Student: The binder covers a helical stretch of its target, an HTH psq-type domain-containing protein, where a largely hydrophobic face runs between polar and charged ends.

The target's sequence is: MESKYTKRYTEEFKRDAIALVDSSGKTVTAVARELGISSESLRGWYRKAKAERGEGTPGELSSAEREELKRLRRENREQQQTIEILKKATAFFVKENDR

The starting design, a three-helix minibinder, is: PSLEERVEAAIAAGKRSKSPKLREIAELLEELLDIHRRERAGEIKSADEARESRRQAAEARTRILELMQ

Computed backbone of the complex, before any changes:
């Protein structure tokens, strides 16, 4: 069973085409027309790259990382509230003792 | 002495108090300190346990403040 290769684009070409969409401000359709490629192909590459960048974009937090940061901040705030109550209670008991 | 040591002393003293108010505060402090320790030690493992633990801690903090007024 022999395979047939169809026209394939290099990974470098795909990355360059995706970058052009981002840098130009043009639609995927417009960029694809300028490059002479299928708009459906470029749209597929673009969607995949954008999904991957959302998970690993330098300097940006992923959705999961944002939720974890929110959780940690809430926990920190609640722990600080507990510590303040513990401090107040020790002072309260000192005052309530007949000494 | 550390904060934790001072709290433990307050709990012990409060549990022996003739004041029902001070005894209730002592019981709530003991519960709150236990939750605090488990949270710091990483002993709460599931999301359900964490949610219940946070609810219990919030309730205790509120009640203690009410009683100390």
């Amino acid at each position: 069973m022999e395979s047939k290769y169809t026209k394939r684009y290099t990974e470098e070409f795909k990355r360059d085409a995706i970058a052009l969409v981002d840098s130009s401000g043009k639609t995927v359709t417009a960029v694809a027309r300028e490059l002479g490629i299928s708009s459906e192909s470029l749209r597929g590459w673009y969607r995949k790259a954008k999904a991957e960048r959302g998970e690993g974009t330098p300097g940006e937090l992923s959705s999961a990382e944002r939720e974890e940061l929110k959780r940690l901040r809430r926990e920190n705030r609640e722990q600080q509230q507990t510590i303040e109550i513990l401090k107040k209670a020790t002072a309260f008991f000192v005052k309530e003792n007949d000494r | 002495p550390s904060l934790e040591e001072r709290v433990e002393a307050a709990i012990a003293a409060g549990k022996r108090s003739k004041s029902p108010k001070l005894r209730e505060i002592a019981e709530l402090l003991e519960e709150l300190l236990d939750i605090h320790r488990r949270e710091r030690a990483g002993e709460i493992k599931s999301a359900d346990e964490a949610r219940e633990s946070r609810r219990q801690a919030a309730e205790a903090r509120t009640r203690i403040l009410e009683l100390m007024q």

How should I read the outcomes?

Tutor: All structures and binding effects here are predicted by computation, and none is measured. Each candidate is built from the best design so far, the incumbent, and compared with it. Swaps are always in the binder, which has 69 residues; every residue we discuss with a higher number is the target's.

Student: Then take L22V. Leu22, in the binder's second helix, lies against the target's Phe92, Phe93 and Glu96.

Tutor: This candidate ranks far worse, and no reliable bound arrangement emerges. Valine is shorter, so in this setting it may leave the aromatic patch poorly covered.

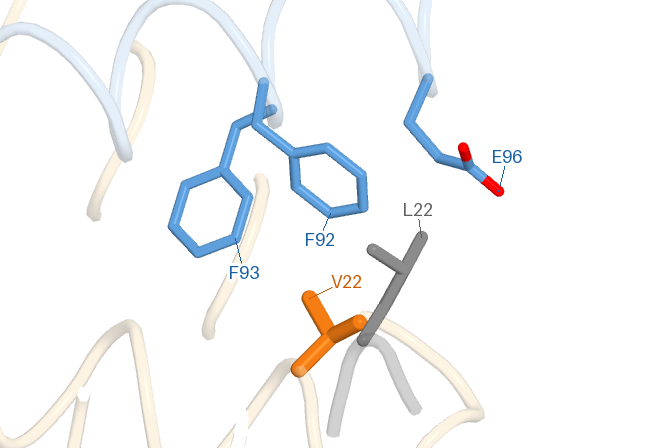
L22V beside target Phe92, Phe93 and Glu96, with the old side chain gray, the new one orange and target residues blue. Only one of the repeated predictions is pictured each time, with dashes for its possible hydrogen bonds; the discussion ignores those that don't recur across predictions.

Student: What about A10M, E39T and I64M together? Ala10 touches Phe93, Glu39 grazes Gln79, and Ile64 rests on Ile85.

Tutor: Predicted affinity decreases. Met10 reaches Thr90 and Phe93, Thr39 meets Glu75, and Met64 keeps Ile85. The first helix loses other contacts with Lys87 and Thr90, perhaps through crowding, though no single swap can be blamed.

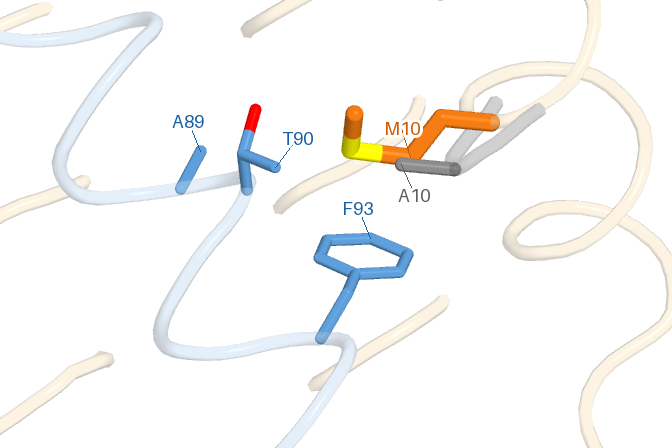
A10M with target Ala89, Thr90 and Phe93.

Student: Arg61, in the third helix, hydrogen-bonds to Gln81 and Thr82 and leans on Ile85. How does R61F fare?

Tutor: It is predicted to be severely damaging, leaving the binder's placement uncertain. A phenyl ring cannot supply those hydrogen bonds and probably suits this polar spot badly.

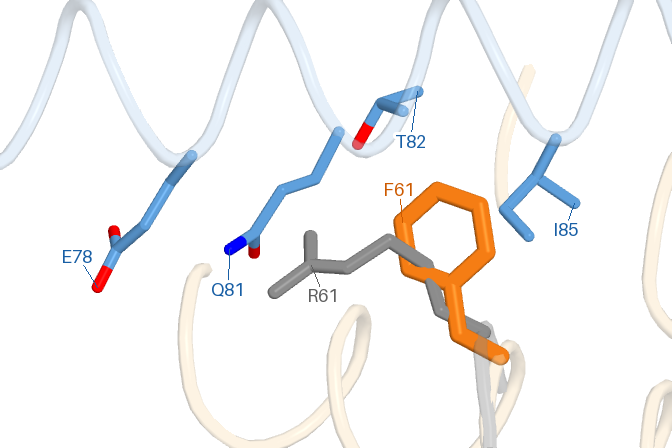
R61F, overlaid on the earlier pose, near target Glu78, Gln81, Thr82 and Ile85.

Student: And K21R? Lys21, in the second helix, has no consistent contact with the target.

Tutor: Predicted affinity increases, making this the incumbent. Arg21 only brushes Phe92, and binder Leu29 loses Phe93, so the contacts do not explain the gain.

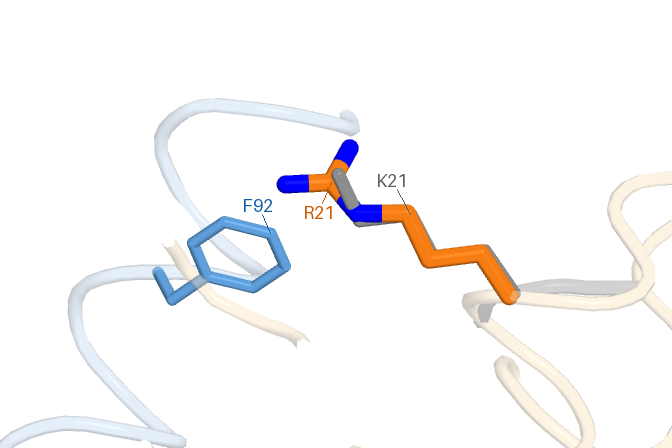
K21R next to target Phe92.

Student: Next come L3Y, I25G and E39Q. Leu3, in the first helix, touches Leu86 and Lys87. In the second, Ile25 covers Phe92 and Phe93, and Glu39 grazes Gln79.

Tutor: The candidate ranks better, and all three swaps carry forward. Tyr3 adds Ile83, Gly25 hardly reaches Phe93, and Gln39 still grazes Gln79. Arg21 settles on Phe92, Leu22 trades Phe92 for Asn97, and Ala10 moves from Phe93 to Thr90. Tyrosine's broader coverage may help, but its share is not isolated.

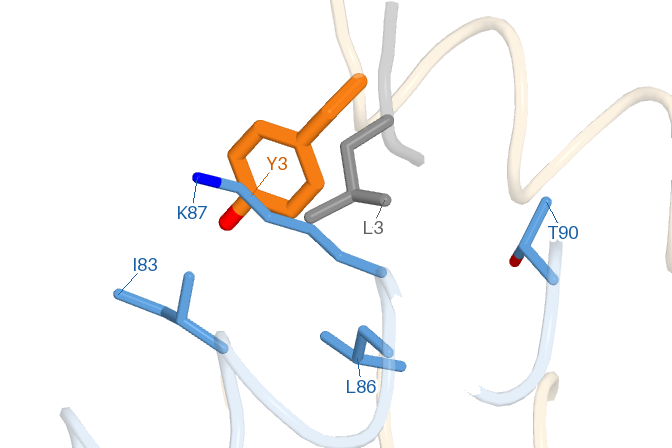
L3Y among target Ile83, Leu86, Lys87 and Thr90.

Student: What if L22V is paired with L65I? Leu22 now touches Phe93, Glu96 and Asn97, while Leu65, in the third helix, meets Ile85.

Tutor: Predicted affinity is higher, so both join the incumbent. Val22 keeps Glu96 and Asn97, and Ile65 keeps Ile85. The binder's loop residue Ser17 gains a hydrogen bond to Asn97, and Leu29 gains Leu86. Since L22V alone ranks far worse in the starting design, its effect seems to depend on the earlier swaps or on Ile65.

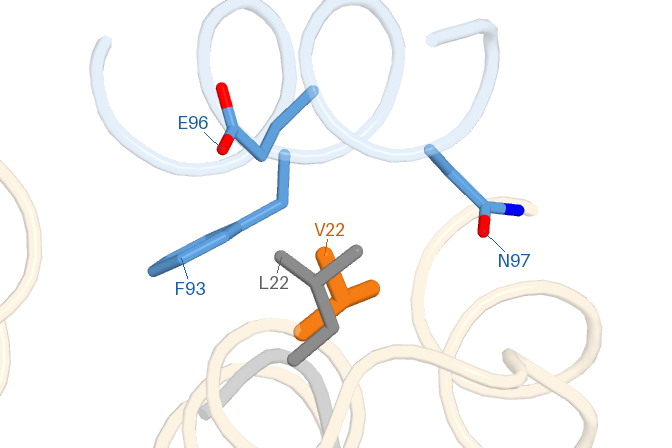
L22V with target Phe93, Glu96 and Asn97.

Student: Y3L and V22L restore two leucines. Tyr3 currently spans Ile83, Leu86 and Lys87, and Val22 touches Glu96 and Asn97.

Tutor: That pair ranks worse. Leu22 regains Phe93, but Leu3 holds only Lys87, and binder Leu29 and Leu33 both leave Leu86. Uncovering that hydrophobic target residue is a plausible cost.

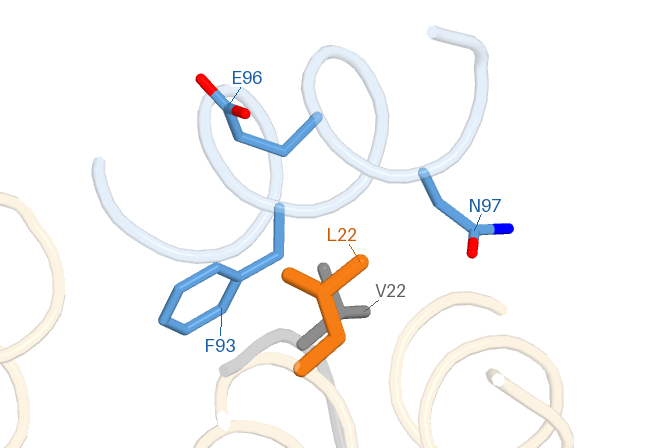
V22L facing target Phe93, Glu96 and Asn97.

Student: His36, in the second helix, sits against Thr82 and Ile83. What does H36Y do?

Tutor: Predicted affinity decreases sharply. Tyr36 keeps both partners and adds Gln79, but in the first helix Tyr3 loses Ile83, Val7 loses Leu86 and Ala10 loses Thr90. The larger ring may shift the whole binder, outweighing the contacts gained elsewhere.

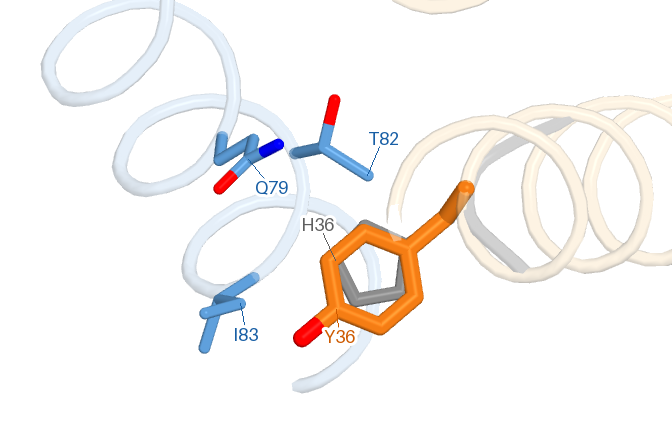
H36Y near target Gln79, Thr82 and Ile83, with the old binder overlaid on the new pose.

Student: How about V7T, where the first helix's Val7 rests on Leu86?

Tutor: It is predicted to be tolerated, ranking about the same, and the incumbent keeps valine. Thr7 hydrogen-bonds to Thr90 instead of touching Leu86. With little change in size, the polar contact may roughly repay the lost hydrophobic one.

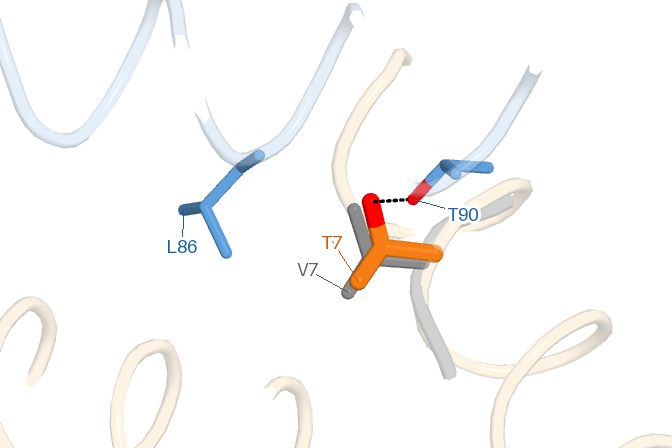
V7T beside target Leu86 and Thr90.

Student: Consider A10L with L32A. Ala10 touches Thr90, and Leu32, in the second helix, lies against Thr82 and Leu86.

Tutor: This ranks far worse, with no dependable model of the complex. Leucine could crowd Thr90, or alanine could leave a hollow beside Leu86; the pair cannot separate these explanations.

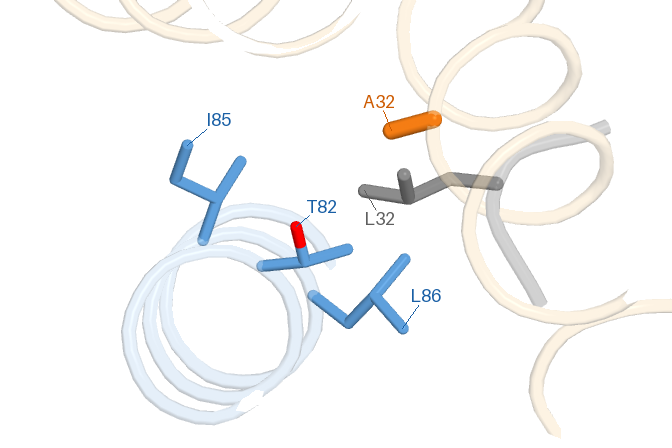
L32A with target Thr82, Ile85 and Leu86.

Student: What happens with V22Y, replacing the valine beside Glu96 and Asn97?

Tutor: Predicted affinity is lower. Tyr22 touches Phe93 and Glu96, while Ser17's bond to Asn97 and Leu29's contact with Leu86 disappear. In this incumbent, a bulky residue may hold the loop away from the target.

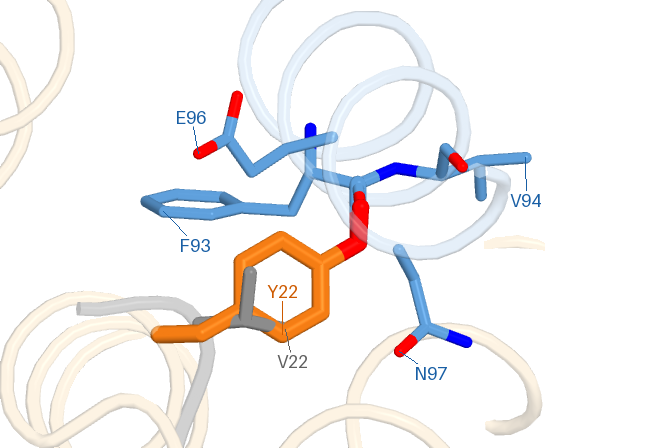
V22Y among target Phe93, Val94, Glu96 and Asn97.

Student: And L32F alone, changing the leucine that meets Thr82 and Leu86?

Tutor: The swap is predicted to be very damaging, and the binder finds no convincing position. Phenylalanine is hydrophobic too, so the likely trouble is fitting a broad, rigid ring into leucine's space.

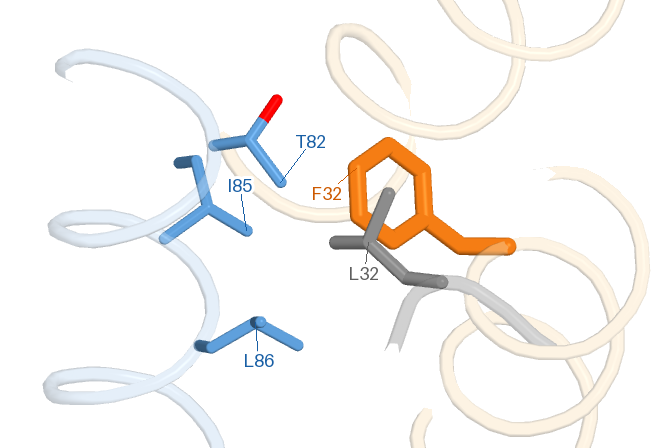
L32F facing target Thr82, Ile85 and Leu86.

Student: Take H36M, R54Q and R61M. His36 touches Thr82 and Ile83. Arg54, in the third helix, forms a salt bridge with Glu78 near the target's like-charged Arg74. Arg61 lies along Gln81 and Ile85 and hydrogen-bonds to Thr82.

Tutor: Predicted affinity is far lower, and the new contacts cannot be assigned reliably. Losing the salt bridge and hydrogen bond may outweigh any relief from charge repulsion, although the individual effects are unknown.

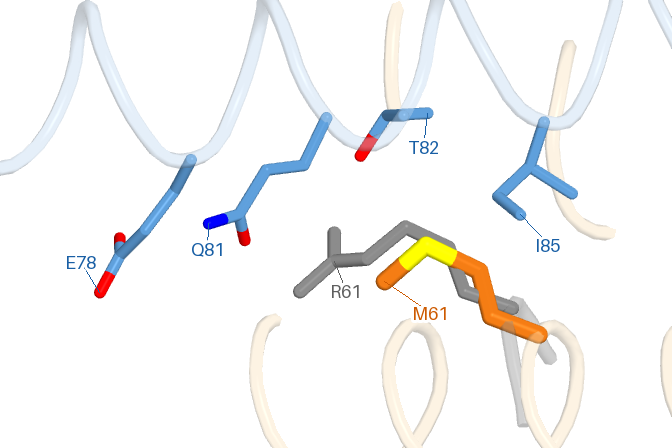
R61M near target Glu78, Gln81, Thr82 and Ile85.

Student: What of R6L, L33A and M68W, one in each helix? Arg6 skims Thr90, Leu33 touches Leu86, and Met68 covers Ala89 and Phe92.

Tutor: Together they rank far worse and yield no trustworthy complex. Alanine may uncover Leu86, and tryptophan may be too large for methionine's niche.

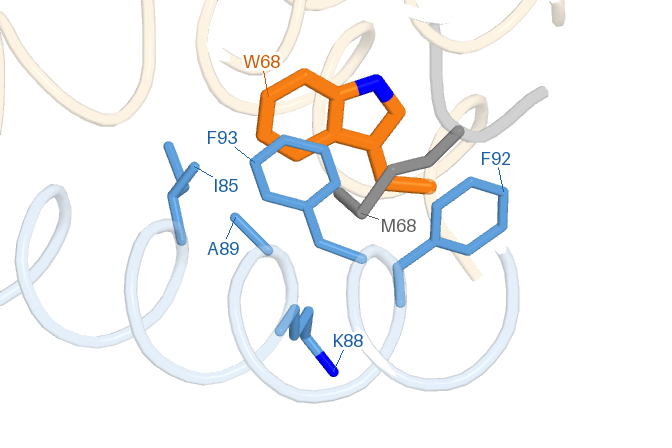
M68W with target Ile85, Lys88, Ala89, Phe92 and Phe93.

Student: Another candidate combines S17T and M68K. Ser17 bonds to Asn97, and Met68 sits on Ala89 and Phe92.

Tutor: Predicted affinity decreases greatly, with the binding geometry unresolved. Lysine would bring a charge onto a hydrophobic patch near the target's Lys88, though threonine's extra methyl could also disturb the loop.

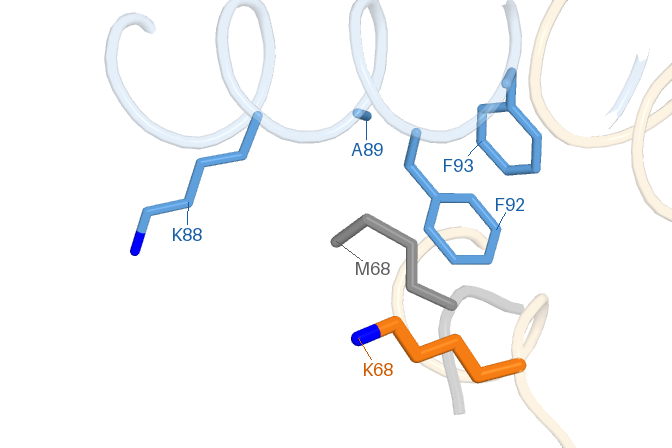
M68K, overlaid on the earlier pose, beside target Lys88, Ala89, Phe92 and Phe93.

Student: How do Y3F, V22L and L67R fare? Tyr3 covers Ile83, Leu86 and Lys87; Val22 meets Glu96 and Asn97; and Leu67, in the third helix, touches Phe93.

Tutor: They rank far worse. Phe3 lacks the Ile83 contact, Leu22 exchanges Asn97 for Phe93, and Arg67 merely brushes Phe92. Ser17's hydrogen bond also goes. A charge beside the aromatic patch could contribute, so the result cannot be pinned on tyrosine's missing hydroxyl.

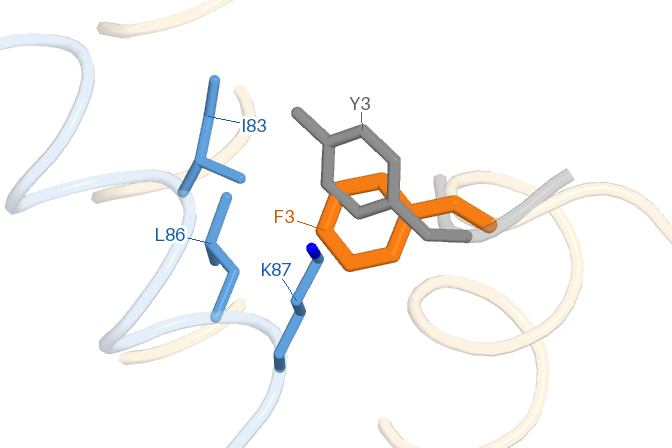
Y3F next to target Ile83, Leu86 and Lys87.

Student: And R6K, A13G and M68Q? In the first helix, Arg6 and Ala13 lightly touch Thr90 and Asn97 respectively, while Met68, in the third, meets Ala89 and Phe92.

Tutor: The combination is predicted to be highly damaging, with no clear bound position. Glycine may loosen the helix, and glutamine is polar for that patch. Every candidate replacing Met68 ranks far worse, but each carries other swaps too.

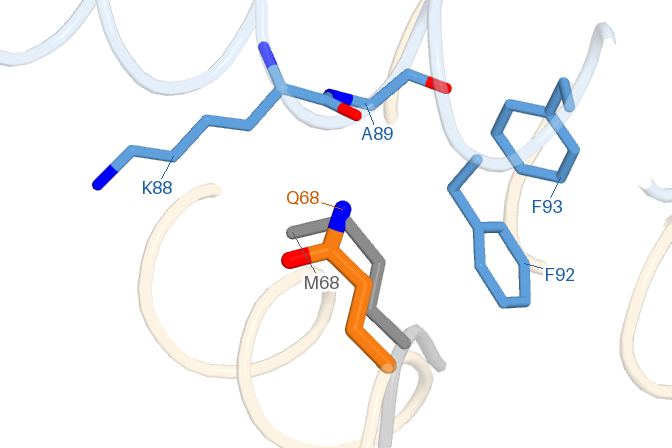
M68Q among target Lys88, Ala89, Phe92 and Phe93.

Student: What about H36F with R61Y? His36 rests on Thr82 and Ile83, and Arg61 contacts Gln81, Thr82 and Ile85.

Tutor: Predicted affinity is much lower, and the model cannot place the binder with confidence. This echoes H36Y and R61F, suggesting that six-membered rings fit poorly at both positions.

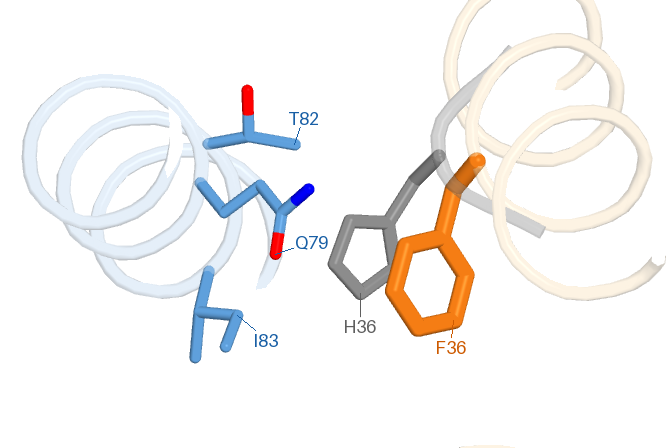
H36F, overlaid on the earlier pose, with target Gln79, Thr82 and Ile83.

Student: What does R61K do, given arginine's hydrogen bond to Thr82 and its contacts with Gln81 and Ile85?

Tutor: Predicted affinity is about unchanged, so the incumbent stays. Lys61 hydrogen-bonds to Gln81, Thr82 and the backbone of Glu78, and still lies against Ile85. A long, flexible, positively charged donor seems to be what fits here.

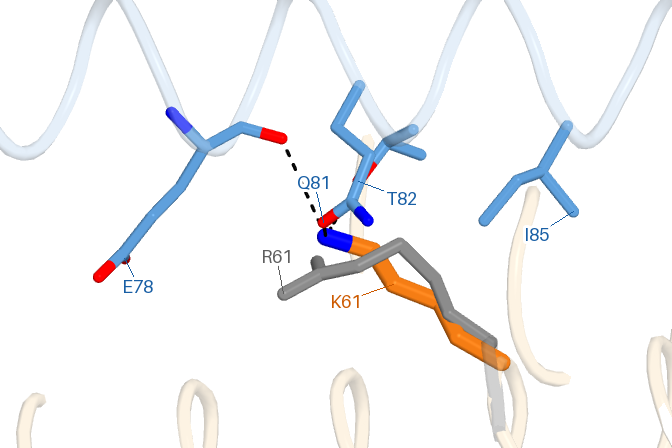
R61K beside target Glu78, Gln81, Thr82 and Ile85.

Student: Which design is best overall?

Tutor: The incumbent carrying L3Y, K21R, L22V, I25G, E39Q and L65I. It ranks far better than the start, and its interface is predicted with confidence.

Its sequence is: PSYEERVEAAIAAGKRSKSPRVREGAELLEELLDIHRRQRAGEIKSADEARESRRQAAEARTRIIELMQ

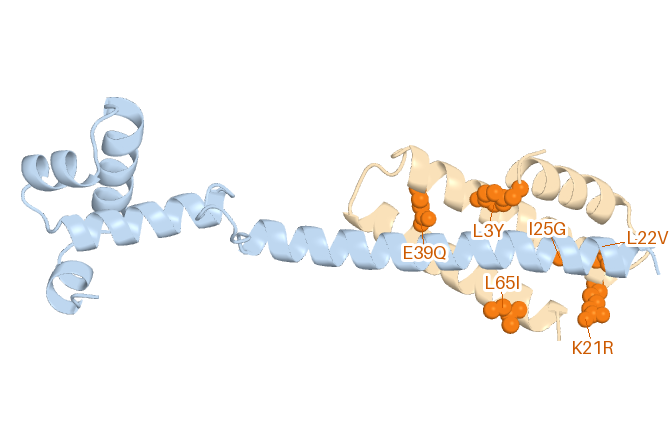
The whole final complex, with the target pale blue, the binder pale orange and side chains that differ from the start as orange spheres.

Student: So what does this target want from a binder?

Tutor: The predictions favor closely fitted hydrophobic cover along the target helix: binder Val7, Leu29, Leu32 and Leu33 around Leu86, Ile64 and Ile65 on Ile85, and Leu67 and Met68 at the aromatic patch. Tyr3 extends that cover to Ile83, and position 7 also accepts threonine.

Toward one end, they favor compact His36 and arginine or lysine at 61, with Arg54 pairing with Glu78. At the other, they favor Arg21, which finishes against Phe92 and salt-bridged to Glu96, and Ser17 bonded to Asn97. Small Val22 is favored only alongside the other retained swaps.

They disfavor larger rings at 32 and 36 and aromatics at 22 and 61. Less certainly, since the evidence comes from combined swaps, they disfavor bulk at 10, alanine at 32 or 33, and polar or charged side chains at 67 and 68.